# A helical minibinder against a Chloroflexota signal transduction protein

The binder covers a mostly helical surface toward the C-terminal end of its target, a signal transduction protein from Chloroflexota. The target sequence may represent a single domain.

Target sequence: MQTLTVADVMNSRVISISDEATLGEAIDQLRQNKISALVVVDHSGHMVGLISQTDLLRALQQSKDSPSMLASAVSQYMTRDVVSVAPHKTLDYAMRTLNDHHIHRLVVVETHDGGRFVTDRMMPVGILSQTDIVRALIGKLGTAQEIEATTSA

Starting binder sequence: MSPSTAFTNFVWFETNYRRLLRLLRRLIRRGADPEIIADKREEIRDMYRNVRRAYRQYLIALGLIPDQ

Folding the sequences together gives this model.
Amino acid sequence: MQTLTVADVMNSRVISISDEATLGEAIDQLRQNKISALVVVDHSGHMVGLISQTDLLRALQQSKDSPSMLASAVSQYMTRDVVSVAPHKTLDYAMRTLNDHHIHRLVVVETHDGGRFVTDRMMPVGILSQTDIVRALIGKLGTAQEIEATTSA
Amino acid sequence: MSPSTAFTNFVWFETNYRRLLRLLRRLIRRGADPEIIADKREEIRDMYRNVRRAYRQYLIALGLIPDQ
């Protein structure tokens, strides 16, 4: 049975938004793309944060209907300390990382040599959610009948 | 229960299910006593049910299916 990697399970369609964008723009992007989180990047494409539906719900609860909240920069409400993982890591490693940090998503990053005169950059290449993991694992679980058949060779 | 707690429970049961399957395969390969193999299969069946139950609880926590 093949060991699953992060790359095997991740959503490779990364939708990003500028750290200077507004919460309104982030909400529009989440709706238009039917996704639950956006990677926040700076002008150079470096990951600087993550903005999720959960982050937006918390902001709405704190603001109590303030329309000016939608004009606020995503950088004010995004999660800055983003836990990430490389695509070659095992799914078991990713599950442990999610549990240990009590988080729902990992941004999958590759460290790229930024070239001459540029520091290495963490470039987002995917997102791996708890739900992606659960779906992948339940799909490989098998049936009770398969357990009985394990000895058939 | 929260989605985070439900996820943690699912991972715990799924991880243990896979661990038990590896142990069963090892026992069979080594020609272990049929009674020992049968006991391990029963343990795996219990763990399988726990994984399925934890999966349902996760979907309920996400609001994807009703709590019944």
């Amino acid at each position: 049975m093949q060991t699953l990697t992060v790359a095997d399970v991740m959503n490779s369609r990364v939708i990003s938004i500028s750290d200077e964008a507004t919460l309104g723009e982030a909400i529009d992007q989440l709706r238009q793309n039917k996704i639950s989180a956006l990677v926040v990047v700076d002008h150079s494409g470096h990951m600087v944060g993550l903005i999720s539906q959960t982050d937006l719900l918390r902001a709405l609860q704190q603001s109590k209907d303030s329309p000016s909240m939608l004009a606020s920069a995503v950088s004010q409400y995004m999660t800055r300390d983003v836990v990430s993982v490389a695509p070659h890591k095992t799914l078991d490693y990713a599950m442990r990382t999610l549990n240990d940090h009590h988080i729902h998503r990992l941004v999958v990053v590759e460290t790229h040599d930024g070239g001459r005169f540029v520091t290495d950059r963490m470039m987002p290449v995917g997102i791996l959610s708890q739900t992606d993991i659960v779906r992948a694992l339940i799909g490989k679980l098998g049936t009770a009948q398969e357990i009985e058949a394990t000895t058939s060779a | 229960m929260s989605p985070s707690t439900a996820f943690t429970n699912f991972v715990w049961f799924e991880t243990n299910y896979r661990r038990l399957l590896r142990l069963l395969r090892r026992l069979i390969r080594r020609g272990a006593d049929p009674e020992i193999i049968a006991d391990k299969r029963e343990e795996i069946r219990d763990m399988y049910r726990n994984v399925r139950r934890a999966y349902r609880q996760y979907l309920i926590a996400l609001g994807l299916i009703p709590d019944q």

The binder has 68 residues, so higher numbers always belong to the target, and every substitution is in the binder. Its first helix begins against the target's M95, L98 and N99. Both of its helices then run along a hydrophobic strip formed by V134, L137, I138 and L141, and reach the target's tail around I147 to T151.

All structures and binding outcomes here are computed, and none is measured. Each design is built on and compared with the reference, meaning the best design so far.

## The M95 patch and the L141 strip

Design 1 combines F7Y, L24I and V51E. In the starting binder, F7 nestles among L98, N99, Q130, I133 and V134, while L24 touches T150 and V51 touches L141. Introduce these substitutions and the prediction is a steep decline in binding. The variant cannot be placed reliably on the target. A hydroxyl or a carboxylate against hydrophobic residues could be costly, but the effects cannot be separated.

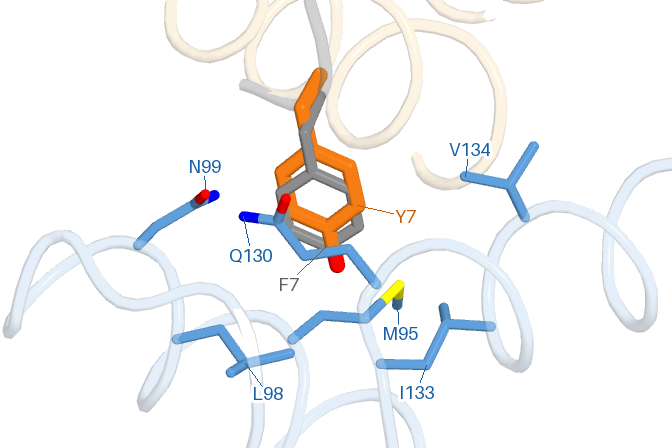
F7Y is overlaid on the reference pose near M95, L98, N99 and V134, with the old side chain gray, the new one orange and target residues blue. The close-ups each come from a single predicted structure, whose polar contacts are dashed; only those that persist from model to model count as bonds in the text.

Design 2 carries W12Y, E14R and R25K. W12 has no steady target contact, E14 lies against L137, and R25 grazes T150 and the target's M1. If these substitutions are made, the binder is predicted to bind better, and this design becomes the reference. R14 keeps the L137 contact and adds a salt bridge to D92, K25 settles against T150, and Y12 stays uninvolved. F7 and F10 gain M95, while S4 loses its hydrogen bond to H104. Replacing an acid with a base near D92 is a plausible cause, though it is not tested alone.

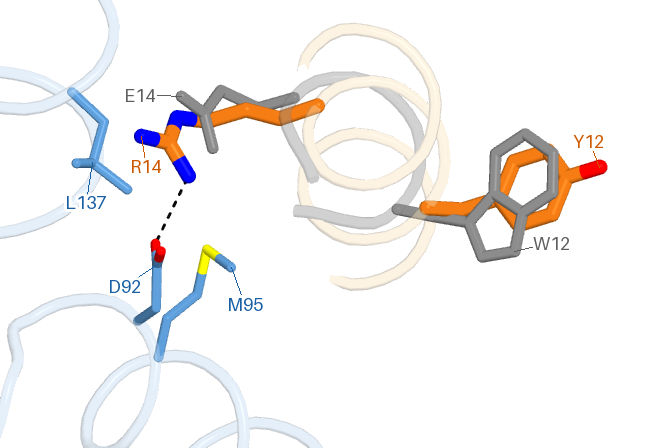
E14R and W12Y are shown with the target's D92, M95 and L137.

Design 3 makes only V51M, at a valine that rests on L141. The modelled variant binds the target far worse. M51 finds no steady contact and the binder shifts, costing Y17 its hold on L141 and R18 its salt bridge to D92. Methionine is also hydrophobic, so the likely problem is shape: a long, flexible chain may not fit where the compact valine does.

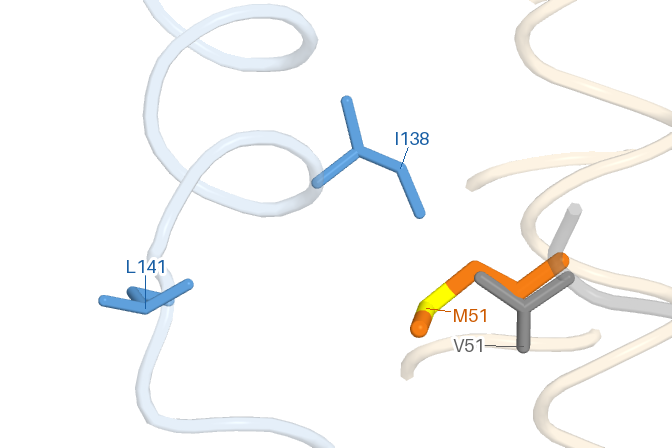
V51M is shown beside the target's I138 and L141.

## The target's tail and the first binder helix

Design 4 brings together Y17W, L24V and R41H. Y17 lies against L141 and hydrogen bonds to its backbone, L24 touches T151, and R41 makes a salt bridge to E148 and a hydrogen bond to T151. The combination is predicted to be strongly unfavorable for binding. No dependable pose emerges. Tryptophan lacks the tyrosine hydroxyl, and valine and histidine are shorter than the residues they replace, so any of them could contribute.

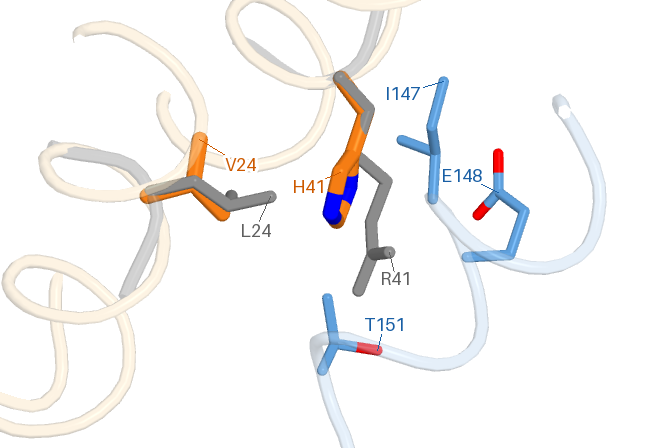
R41H and L24V are overlaid on the reference pose near I147, E148 and T151.

Design 5 contains F7M, R14K and I44L. F7 sits among M95, L98, N99, Q130 and V134, R14 pairs with D92, and I44 touches I147. Assuming the binder acquires these substitutions, the complex is expected to be much less stable. Its arrangement is left uncertain. Each substitution preserves hydrophobicity or charge, which suggests that side-chain shape matters at one or more of these sites.

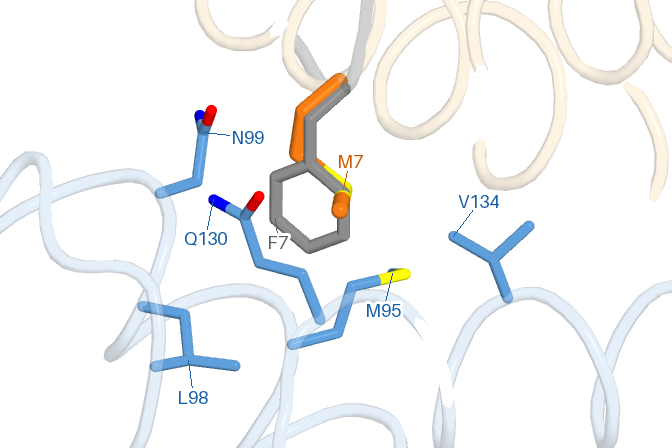
F7M is overlaid on the reference pose among M95, L98, N99, Q130 and V134.

Design 6 has T8V, F10W and Y17R. T8 hydrogen bonds to N99, F10 meets M95, V134 and L137, and Y17 holds L141. These substitutions bring a sharp drop in predicted binding. The binder has no clear placement. Valine cannot make the threonine's hydrogen bond, tryptophan may crowd the F10 site, and arginine puts a charge beside a leucine.

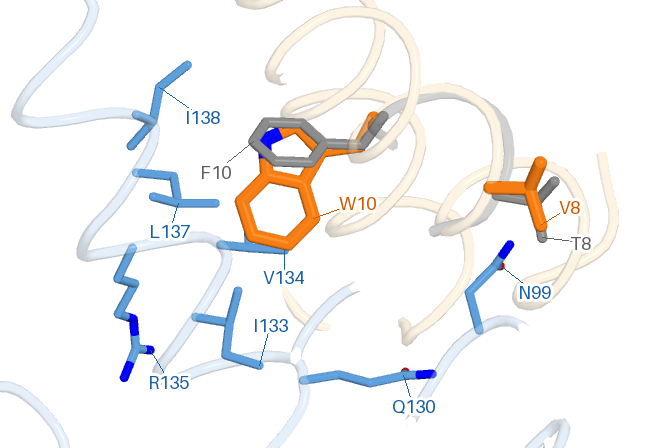
T8V and F10W are overlaid on the reference pose near N99, V134, L137 and I138.

Design 7 pairs F10Y with V11R. Both original residues touch M95, with F10 also reaching V134 and L137, and V11 reaching N99. If the pair is introduced, the binder is expected to bind far worse. It adopts a different pose, in which Y10 meets the target's I27 and R11 has no steady partner. The added polarity and bulk probably suit the M95 patch poorly.

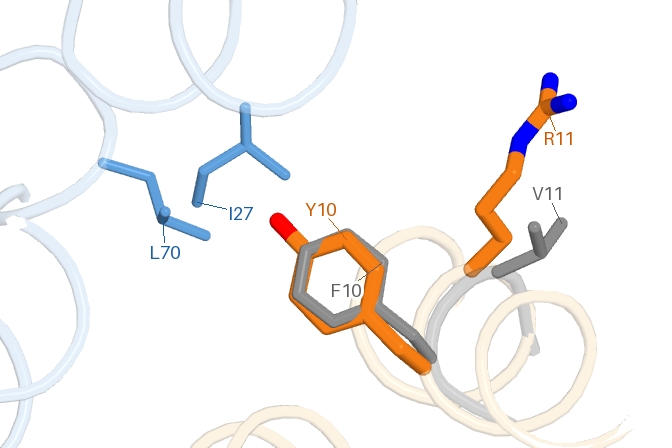
F10Y and V11R are shown near the target's I27 and L70, with the old binder laid onto the new pose.

Design 8 combines T5S, F10W and E43L. Only F10 has steady target contacts, with M95, V134 and L137. This variant's predicted binding is much weaker, and no convincing pose is found. As the only interface substitution, and one shared with design 6, the larger ring is the leading suspect. The other two could still affect the binder's own fold.

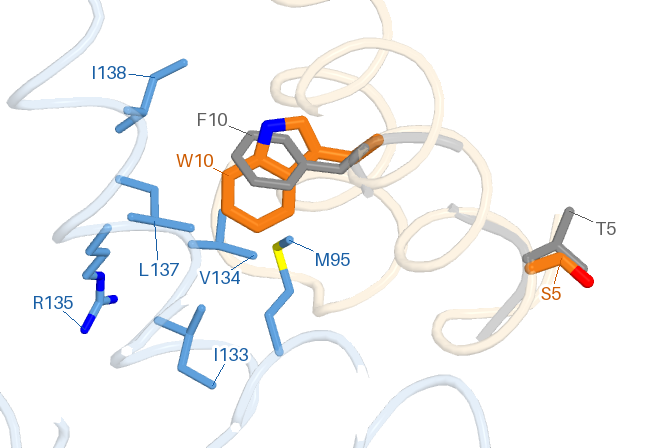
F10W and T5S are overlaid on the reference pose near M95, V134, L137 and I138.

## Aromatic residues along the hydrophobic strip

Design 9 carries Y17V, R18A and Y55F. Y17 holds L141, R18 forms a salt bridge to D92, and Y55 covers V134 and I138. The set is computed to be highly unfavorable for binding, leaving the pose unresolved. Removing the ring at 17 and the charge at 18 could explain this, so the result says little about the Y55 hydroxyl.

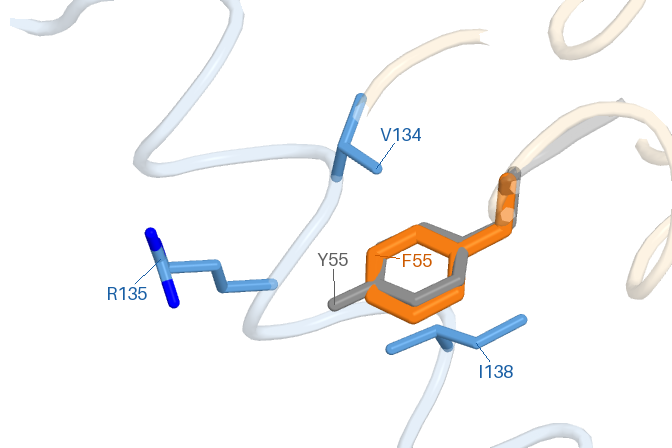
Y55F is shown with the target's V134, R135 and I138.

Design 10 makes F7K, Y17H and Y48R. F7 occupies the site between M95 and V134, Y17 lies against L141, and Y48 spans L141, G142, T143 and I147, hydrogen bonding to the G142 backbone. Assuming all three are made, the modelled complex is far less stable. No trustworthy pose results. Charged or polar groups replace large rings on a mostly nonpolar surface, probably sacrificing hydrophobic burial.

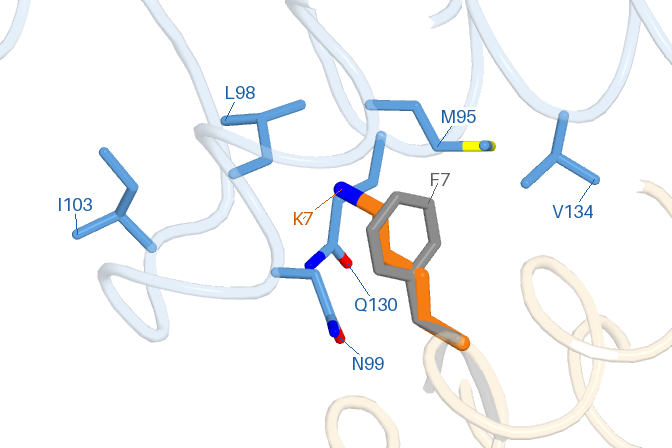
F7K is overlaid on the reference pose near M95, L98, N99, I103 and V134.

Design 11 pairs F7Y with Y55E. Both original rings touch V134, with F7 extending to M95 and L98, and Y55 to I138. Introduce the pair and predicted binding falls steeply, with no reliable placement. F7Y recurs from design 1, raising the suspicion that its site does not accept a hydroxyl. A glutamate over V134 and I138 could be equally responsible.

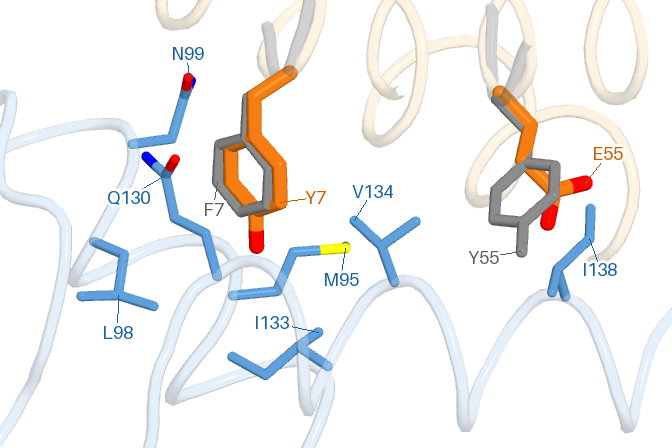
F7Y and Y55E are overlaid on the reference pose near M95, L98, V134 and I138.

## The second binder helix and the interface rim

Design 12 makes only L62E, at a leucine that just brushes T131. If this substitution is made, the binder is predicted to bind better, and the design becomes the reference. E62 has only glancing contact with H104, Q130 and T131, while the L24 contact with T151 and the R41 salt bridge to E148 disappear. The contacts do not explain the gain, although a polar residue may suit this rim position.

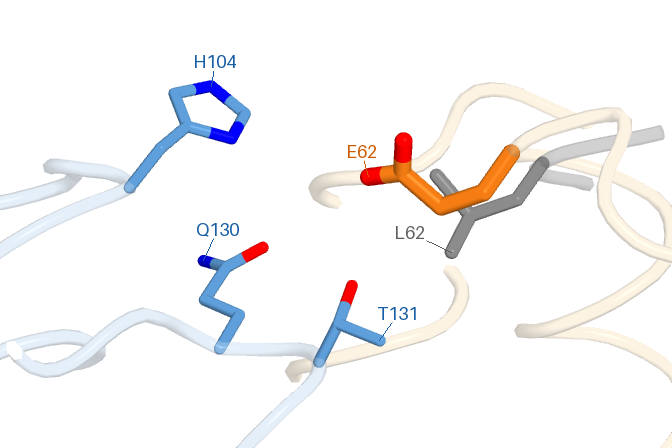
L62E is shown near the target's H104, Q130 and T131.

Design 13 combines Y17F, I37A and I44E. Y17 touches L141, I37 has no steady target contact, and I44 meets I147. The variant is expected to bind much more weakly, and its position on the target is uncertain. A charge against I147 is a plausible cause, but the missing hydroxyl at 17 or looser packing within the binder may also matter.

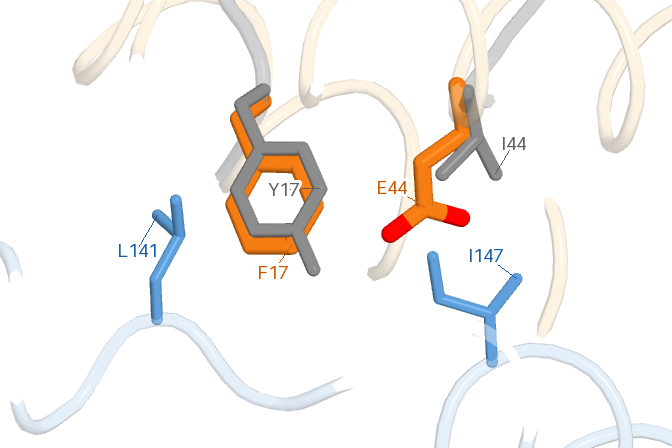
Y17F and I44E are overlaid on the reference pose beside L141 and I147.

Design 14 pairs V11T with Y55L. V11 touches M95 and N99, and Y55 lies across V134, R135 and I138. Together the substitutions are predicted to be very unfavorable for binding. The binder finds no well-defined pose. Threonine adds a hydroxyl beside M95 and leucine covers less surface than tyrosine, so either could weaken the packing.

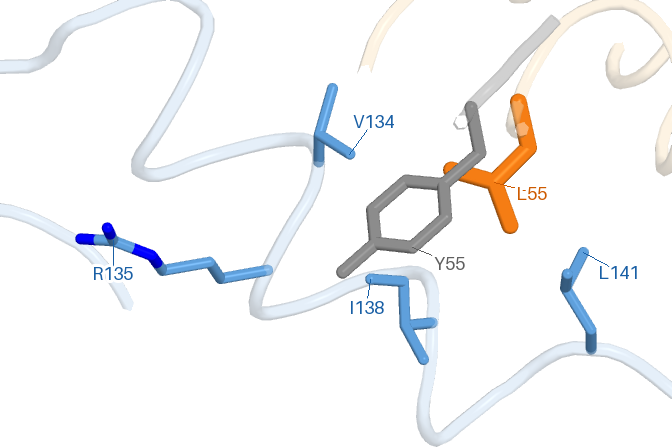
Y55L is shown with the target's V134, R135, I138 and L141.

Design 15 carries R45A and Y48I. R45 forms a salt bridge to E148, and Y48 touches L141 and T143. Assuming the binder acquires both, the complex is predicted to be more stable, and this design becomes the reference. A45 has no steady contact, while I48 keeps L141. R14 gains M95 and a salt bridge to E146, and Y17 hydrogen bonds to the G142 backbone, as I28 and R41 lose contacts with the target's tail. The smaller side chains may let that tail settle toward the first helix, though neither can be credited alone.

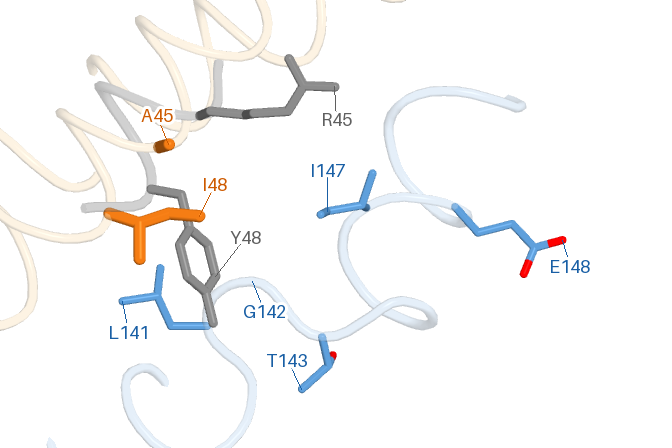
Y48I and R45A are shown with L141, G142, T143, I147 and E148.

Design 16 makes L64E, at a loop residue that lightly touches T131 and R135. Introduce it and there is essentially no shift in predicted binding, so it is not carried forward. E64 does form a salt bridge to R135. An exposed ion pair on a flexible loop may gain little over contact with water.

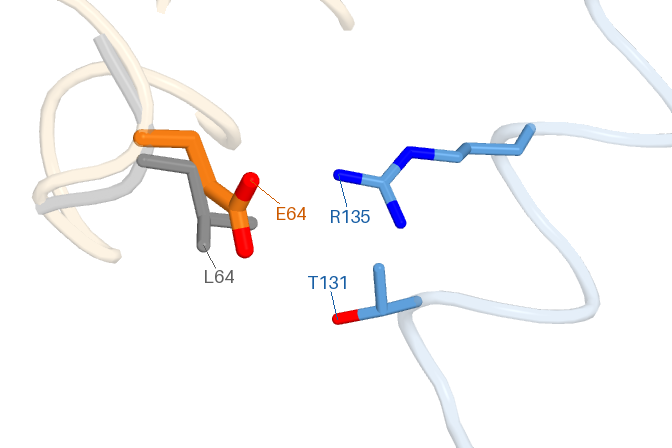
L64E is shown beside the target's T131 and R135.

## The whole interface

The best design overall is design 15, carrying W12Y, E14R, R25K, R45A, Y48I and L62E. It is predicted to bind far better than the starting binder, with a confidently modelled interface.

Final binder sequence: MSPSTAFTNFVYFRTNYRRLLRLLKRLIRRGADPEIIADKREEIADMIRNVRRAYRQYLIAEGLIPDQ

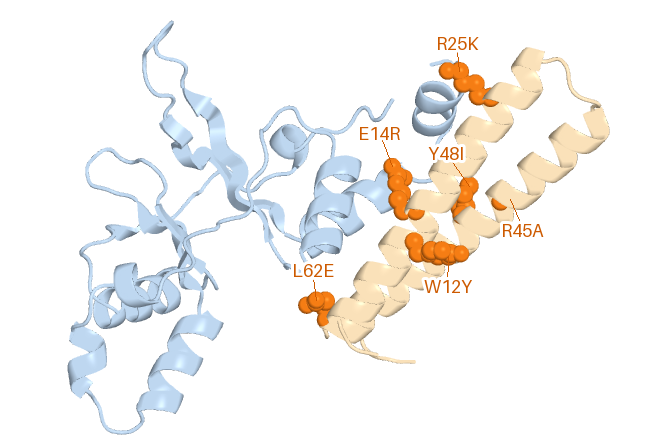
The final complex has the target in pale blue, the binder in pale orange and side chains that differ from the start as orange spheres.

The predictions favor closely fitted hydrophobic side chains from M95 to L141. On the binder, that means phenylalanine at 7 and 10, valine at 11, tyrosine at 55 and compact, branched residues at 48 and 51 against L141. Polar contacts flank this core: T8 with N99, R14 with D92 and E146, Y17 with G142 and E146, and Y58 with T131. L21 and K25 hold the target's tail. Glutamate is favored over leucine at 62, whereas salt bridges from 41 and 45 to E148 appear dispensable, and one from 64 adds little.

The predictions argue against charge or extra bulk on the hydrophobic strip, and against assuming that a conservative substitution is safe. Every design that alters 7, 10, 11, 17 or 55 fares much worse, although always with other substitutions present. The clearest single case is position 51, where the models strongly prefer valine to methionine.